The target is a SnoaL-like domain-containing protein from Streptosporangiales.

Target sequence: MDHQELADRSEITGLLARYTHAIDSGQWDLLDEVFSEDAVIDYSSSGGITGTRDEVKAWLAEVLVHWPARLHLIGAARIDFQDGEARVSAPFTDTLAPTREMVAAGTEGFLHGGGYYHHRLRRTPDGWRSVELVEEQTWRTVS

Starting binder, a 73-residue minibinder: MTRAEEYEFGEKFFKLLVRILEEKDLLANEEDVEEARRILFDAEEKDGTPRAQMRTFFKIIKIFQKKKAEREQ

Predicted structure:
Amino acid sequence: MDHQELADRSEITGLLARYTHAIDSGQWDLLDEVFSEDAVIDYSSSGGITGTRDEVKAWLAEVLVHWPARLHLIGAARIDFQDGEARVSAPFTDTLAPTREMVAAGTEGFLHGGGYYHHRLRRTPDGWRSVELVEEQTWRTVS
Amino acid sequence: MTRAEEYEFGEKFFKLLVRILEEKDLLANEEDVEEARRILFDAEEKDGTPRAQMRTFFKIIKIFQKKKAEREQ
């Protein structure tokens, strides 16, 4: 792996972390440092919408207030560079709860899920940005 | 996922849904709880996957947000 590819992989890993931080903390404007303005985001596999970055930001702000306790974990991502873009397949799991006390206590009544985030990334003047996210939720349960 | 597993998911998910509706003060009475139950389980009969139940959850939230806004006018 050459130095440039290592730097690119490090930057993309940071982008995936910005995504989870934005979602878990409810800082929706941080998604502008994850997605390009023209990005298409598809949450249909988990029952959500497909939309542009700004449509999805509005939707997330509307629906995730009902689960103020949130944690998304992204595992080691597969990153493939092709035709000047990067394609990412990142495993994830998440936990959502109506209160932070429930998550901290490990009690029943929270939502778990997991699957893969599939991104297509493009380099921009401001760094790597996702132009497409497809969520592939493969499982979901209530504890 | 089997239909039995979908039903079991639905029972637990309904309890979570009610808790969320209560936390947001979206339930005026027991009839609201029964309405939420009916909407969720009617949808489960057509498509009981967790994905579909999640979609119905979002619909239920909007329904009761609207009902609350109308009561407070």
């Amino acid at each position: 792996m050459d130095h440039q590819e290592l730097a690119d992989r490090s930057e993309i890993t940071g982008l995936l972390a910005r995504y989870t931080h934005a979602i878990d903390s409810g800082q929706w404007d941080l998604l502008d440092e994850v997605f390009s303005e023209d990005a298409v985001i598809d949450y249909s596999s988990s029952g959500g919408i497909t939309g542009t970055r700004d449509e999805v930001k509005a939707w997330l702000a509307e629906v995730l207030v009902h689960w103020p306790a949130r944690l998304h974990l992204i595992g080691a991502a597969r990153i493939d560079f092709q035709d000047g873009e990067a394609r990412v397949s990142a495993p994830f799991t998440d936990t959502l709860a109506p209160t932070r006390e429930m998550v901290a206590a490990g009690t029943e009544g929270f939502l778990h899920g997991g699957g893969y985030y599939h991104h297509r990334l493009r380099r921009t003047p401001d760094g790597w940005r996702s132009v497409e996210l497809v969520e592939e939720q493969t499982w979901r349960t209530v504890s | 996922m089997t239909r039995a597993e979908e039903y079991e998911f639905g029972e637990k998910f309904f309890k979570l849904l009610v808790r969320i509706l209560e936390e947001k003060d979206l339930l005026a009475n027991e009839e609201d709880v029964e309405e939420a139950r009916r909407i969720l389980f009617d949808a489960e009969e057509k498509d009981g996957t967790p994905r579909a139940q999640m979609r119905t959850f979002f619909k239920i939230i909007k329904i009761f947000q609207k009902k609350k806004a109308e009561r407070e006018q």

All structures and effects on binding described here are computed predictions, not measurements.

## Mutant 1: F13→I

F13→I, in the binder's first helix, ranks worse than the starting design, our initial reference. F13 lies against target L111 and V142, and the shorter, branched isoleucine probably covers that hydrophobic surface less well. The mutant cannot be placed reliably, so its own contacts are unknown.

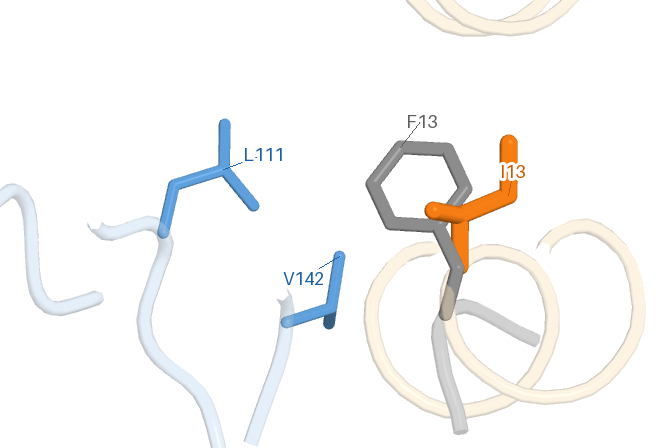
F13→I beside target L111 and V142, with the old side chain gray, the new one orange and target residues blue. Only one of the repeated predictions is pictured each time, with dashes for its possible hydrogen bonds; the text counts only contacts that most of the models share.

## Mutant 2: K12→W and M54→L

With K12→W and M54→L, predicted binding is weaker. In the reference, K12 rests on target V142, while M54, in helix 3, meets target L111 and R140. The mutant's structure is uncertain, and this pair alone cannot assign the loss to either substitution.

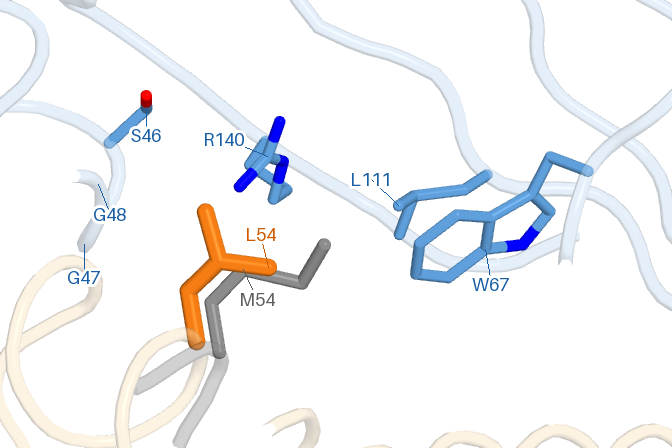
M54→L, superposed on the reference pose, near target S46, W67, L111 and R140.

## Mutant 3: M54→L

M54→L alone also ranks worse, so the previous loss need not involve the tryptophan. Again there is no dependable pose. Leucine is still hydrophobic, which suggests that methionine's length and flexibility matter for fitting against target L111 and R140.

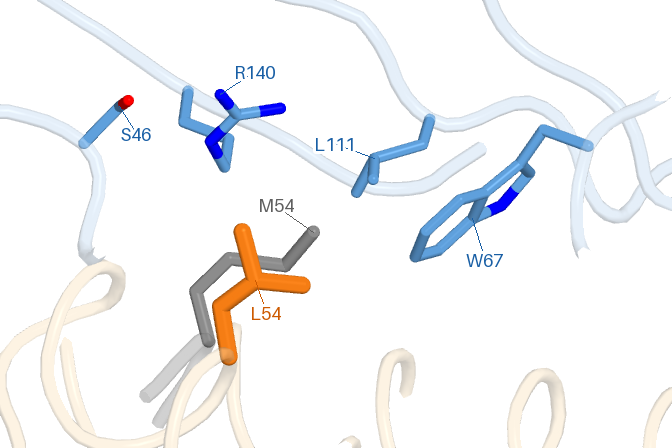
M54→L with target S46, W67, L111 and R140.

## Mutant 4: F9→V and R55→N

The mutant carrying F9→V and R55→N is predicted to bind far more weakly. F9 in helix 1 covers target R140, T141 and V142, and R55 in helix 3 lies over target G47. Shortening either could cost packing, but the modelled complex is too uncertain to say.

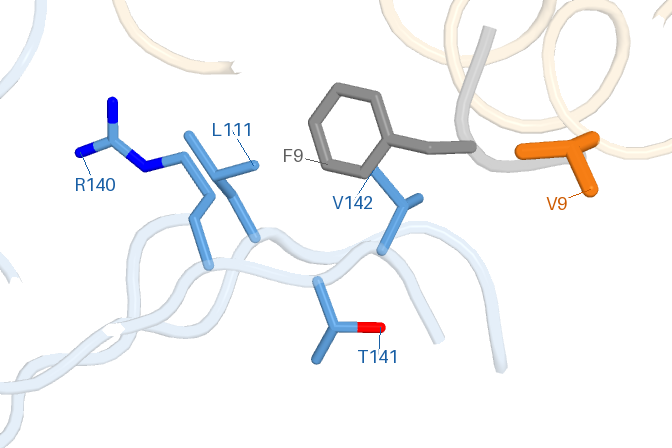
F9→V, overlaid on the reference pose, with target L111, R140, T141 and V142.

## Mutant 5: F58→N

F58→N ranks far better and becomes the reference. The helix 3 phenylalanine sat against target W59 and V63, which asparagine only grazes. In helix 1, L16 gains target V142 and R19 gains target P98, while binder M54 loses target L111 and R140. Perhaps the bulky ring kept the binder from settling, and removing it lets helix 1 seat better.

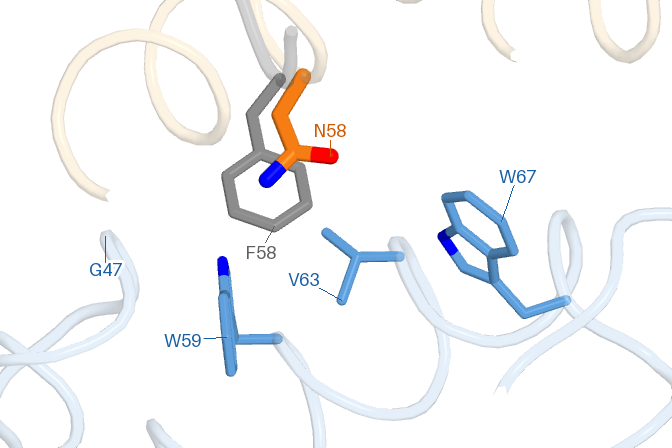
F58→N facing target G47, W59, V63 and W67.

## Mutant 6: F9→R and Q65→R

Predicted binding is much weaker with F9→R and Q65→R. F9 now contacts target L111 as well as R140 through V142, whereas Q65, in helix 3, just brushes target H66. An arginine at 9 might repel target R140, though the paired change and an unreliable pose leave that a guess.

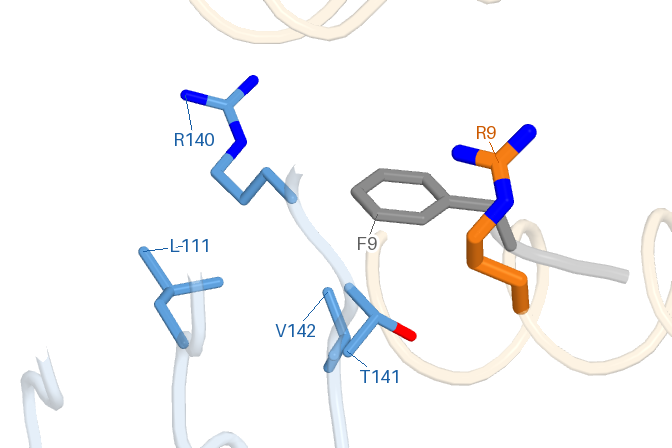
F9→R near target L111, R140, T141 and V142.

## Mutant 7: K24→H and F57→L

Together, K24→H and F57→L rank better, and both are carried forward. In helix 1, histidine trades lysine's hydrogen bond to the target V65 backbone for packing against that residue, and stays on target H66. In helix 3, leucine keeps the contact with target W67.

Binder L16 adds target F110 and L111, and the binder's P50 backbone gains a hydrogen bond to target R140, which binder F9 leaves. The benefit may lie in this resettling, driven by either substitution or both.

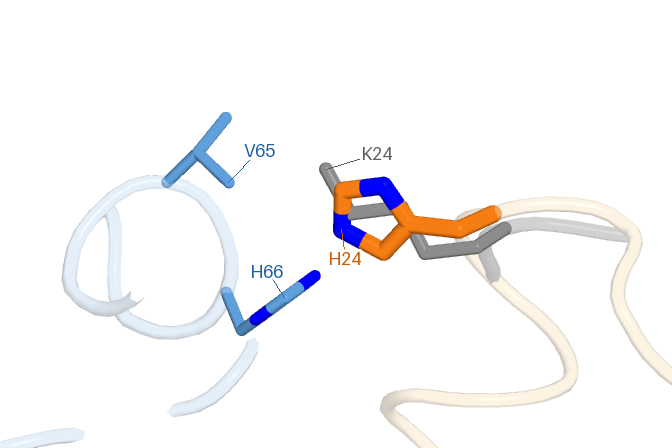
K24→H alongside target V65 and H66.

## Mutant 8: M54→E and L57→K

M54→E with L57→K ranks far worse. In this reference M54 again meets target L111 and R140, and L57 lies on target W67. No trustworthy pose emerges, but burying charged groups against leucine and tryptophan would likely carry a heavy desolvation cost.

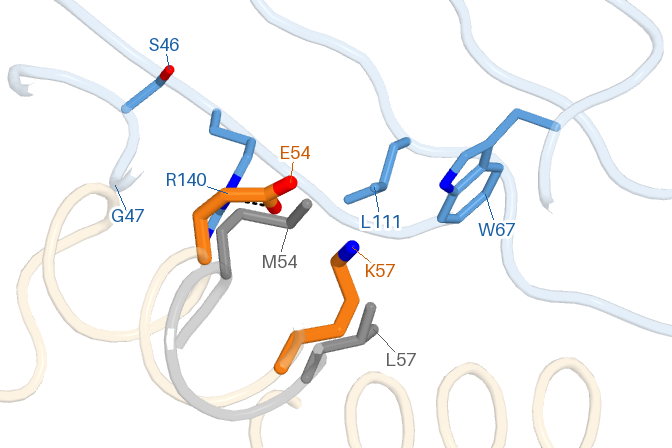
M54→E and L57→K with target S46, G47, W67, L111 and R140.

## Mutant 9: F9→P and R51→A

With F9→P and R51→A, the binder is predicted to bind more tightly, making this the new reference. Proline gives up F9's contacts with target T141 and V142 and makes no lasting ones, while alanine, in helix 3, still touches target S46. Binder F13 gains target R140 as binder M54 loses it, and binder Q65 loses a hydrogen bond to target H66. These contacts do not readily explain the gain, particularly as proline tends to disturb helices.

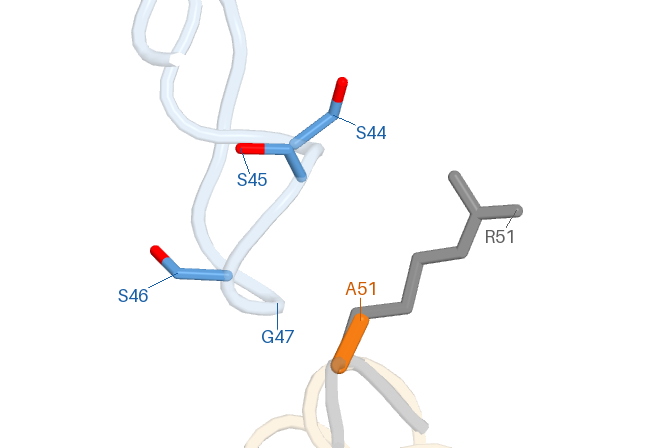
R51→A beside target S44, S45, S46 and G47.

## Mutant 10: A51→T and M54→S

Combining A51→T and M54→S makes predicted binding far weaker. Threonine may crowd target S46, where alanine fits, and serine is probably too short and polar to replace methionine on target L111. The mutant's placement is too doubtful to check either idea.

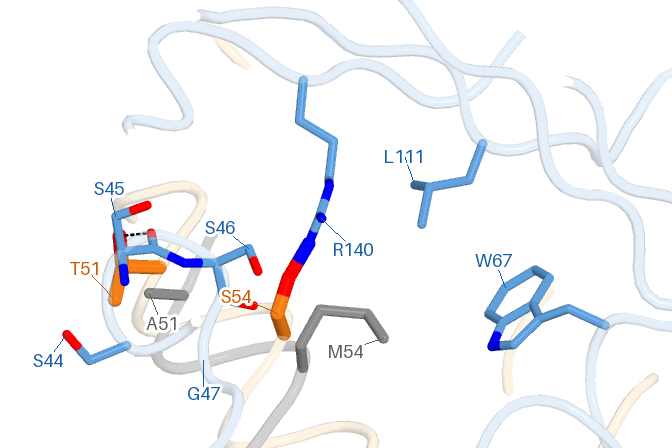
A51→T and M54→S near target S44 through G47, W67, L111 and R140.

## Mutant 11: R19→I and E44→V

R19→I plus E44→V ranks about level with the reference, which is retained. R19 lies along target P98 and T99 and forms a salt bridge with target E108; isoleucine contacts target P98 and M102 instead. Binder L16 loses target F110. Position 44, in helix 2, has no persistent contact either way.

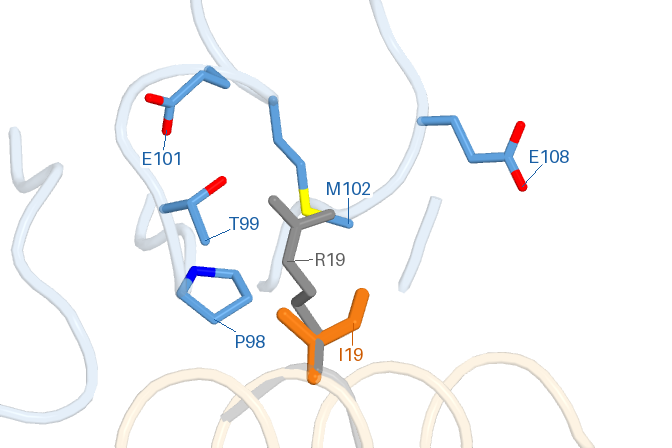
R19→I with target P98, T99, E101, M102 and E108.

## Mutant 12: R19→I

On its own, R19→I leaves predicted binding essentially unchanged and is not kept. The contacts shift just as before. The salt bridge to target E108 thus appears dispensable, perhaps because hydrophobic contact with target M102 compensates.

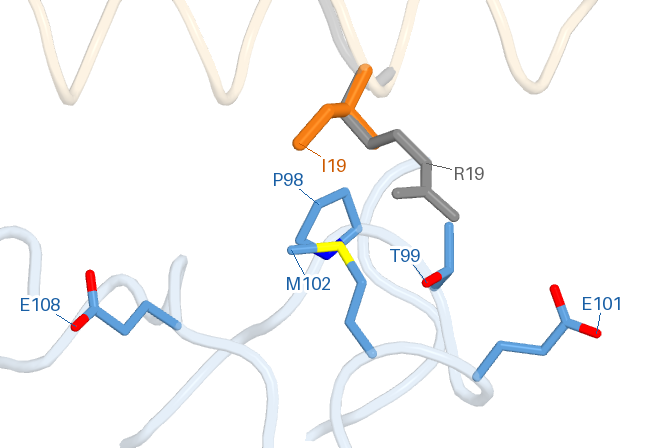
R19→I among target P98, T99, E101, M102 and E108.

## Mutant 13: I20→T and I61→A

The pair I20→T and I61→A ranks far worse. From helix 1, I20 contacts target H66, W67 and P98, and threonine no longer reaches W67. From helix 3, I61 presses on target H66, which alanine hardly meets. Binder F13 and L16 also lose target L111 and F110, respectively.

New hydrogen bonds from binder H24 and Q65 to target H66, and contact between binder N58 and target V63, do not make up the difference. Hydrophobic bulk seems important here, though the two positions cannot be separated.

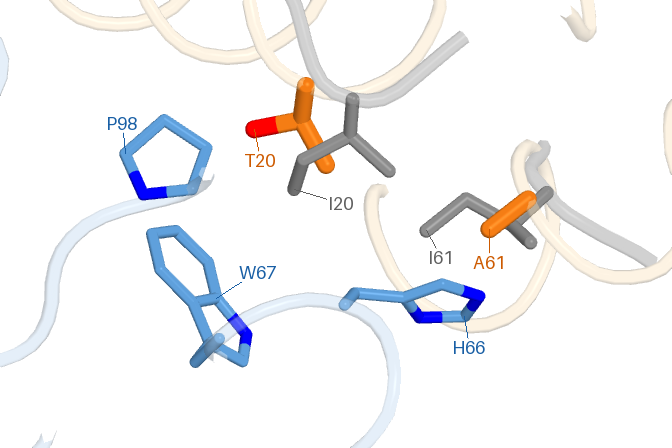
I20→T and I61→A around target H66, W67 and P98.

## Mutant 14: R19→Y and H24→T

With R19→Y and H24→T, the mutant is predicted to bind more weakly. Tyrosine loses target T99 and E108 and lies on P98 and M102, and binder L16 again leaves target F110. Threonine keeps little of histidine's contact with target H66. Since R19→I made similar trades without penalty, position 24 is the likelier cause, although it is not isolated.

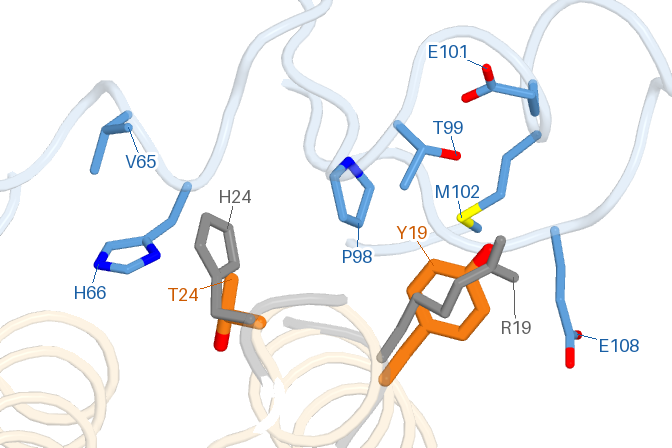
R19→Y and H24→T with target V65, H66, P98, M102 and E108.

## Mutant 15: E44→V

E44→V alone makes no appreciable difference to the ranking, and the reference stands. Neither side chain holds a contact with the target, as expected for a helix 2 position away from the interface.

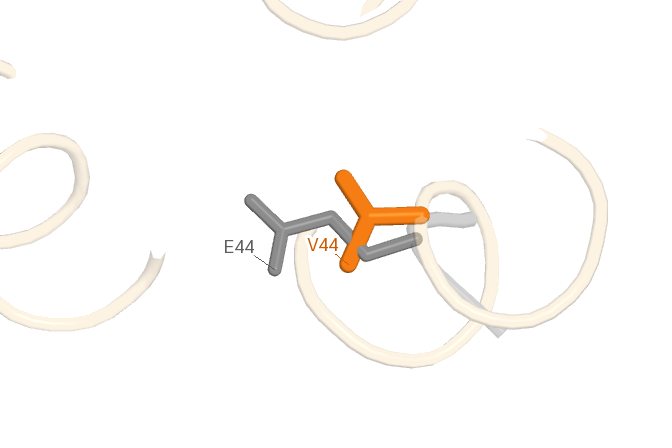
E44→V, with no target residue near enough to draw.

## Mutant 16: L16→I

Predicted binding is about the same after L16→I, so leucine stays. Isoleucine retains target W67, P98, G109 and L111 but loses F110 and V142, and the hydrogen bond from the binder's P50 backbone to target R140 disappears. The remaining hydrophobic packing apparently suffices.

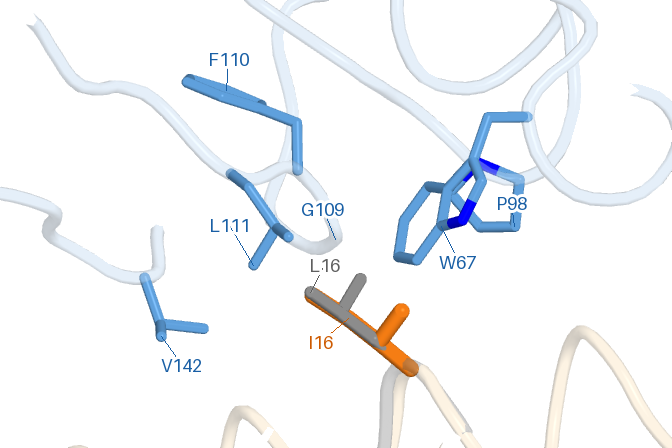
L16→I amid target W67, P98, G109, F110, L111 and V142.

## Mutant 17: P50→A

P50→A, in helix 3, ranks roughly even with the reference and is not adopted. Alanine preserves both the packing and the backbone hydrogen bond with target R140, so neither seems to need the proline ring.

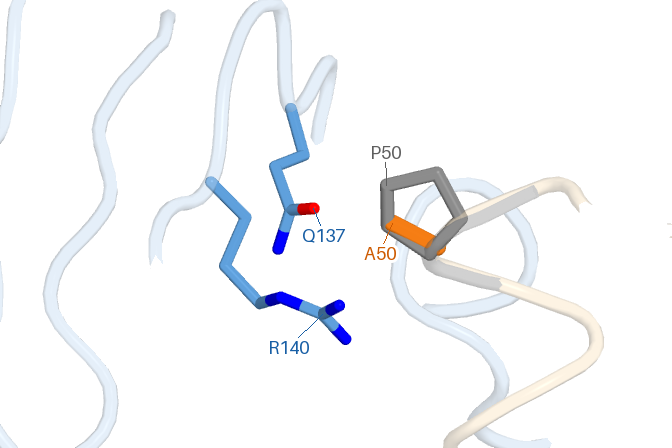
P50→A next to target Q137 and R140.

## Mutant 18: F13→Q and R19→H

F13→Q with R19→H gives far weaker predicted binding. F13 spans target L111, R140 and V142, whereas glutamine keeps only V142, and binder M54 also comes off target L111. Histidine exchanges target T99 and E108 for M102, and binder Q65 gains a hydrogen bond to target H66. Losing the F13 ring is the more plausible cause, given that F13→I also ranks worse and position 19 tolerates isoleucine.

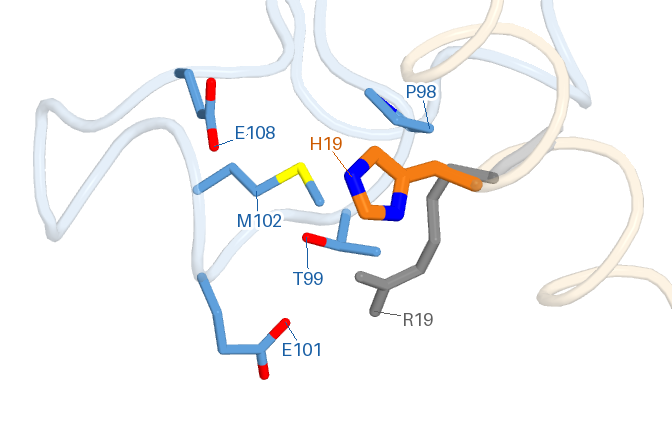
R19→H with target P98, T99, E101, M102 and E108.

## What the predictions favor

The best design is mutant 9, which carries F9→P, K24→H, R51→A, F57→L and F58→N and ranks far better than the start.

Final sequence: MTRAEEYEPGEKFFKLLVRILEEHDLLANEEDVEEARRILFDAEEKDGTPAAQMRTLNKIIKIFQKKKAEREQ

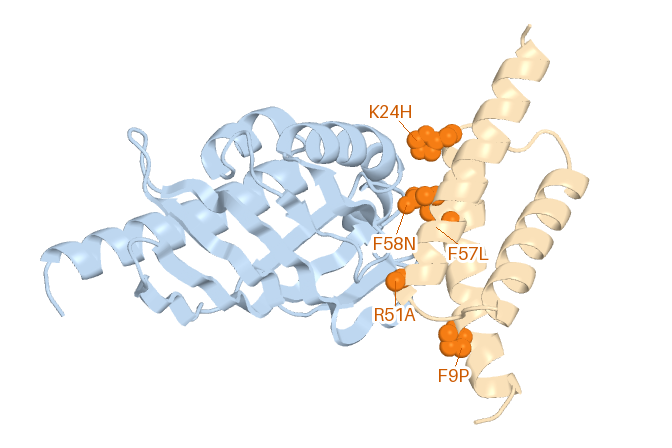
The final complex, with the target pale blue, the binder pale orange and side chains that differ from the start as orange spheres.

The predictions favor a hydrophobic face built from binder helices 1 and 3. It has phenylalanine at 13 against target L111, R140 and V142, leucine or isoleucine at 16 among target W67, P98 and L111, and methionine at 54 on target L111. Binder I20, L57 and I61 supply aliphatic bulk around target H66 and W67, with binder H24 alongside. Polar contacts complete the modelled interface: the binder's Q53 and position 50 backbone hydrogen-bond to target R140, and binder K62 pairs with target E62.

More bulk is not always favored. At binder position 58, opposite target W59 and V63, asparagine ranks far better than phenylalanine. Binder H24 with L57, and P9 with A51, are supported only as pairs, while positions 19, 44 and 50 allow some freedom. The predictions argue against replacing binder F13 or M54, even with the hydrophobic alternatives tried, against charging 54 and 57 together, and against shrinking 20 and 61 together.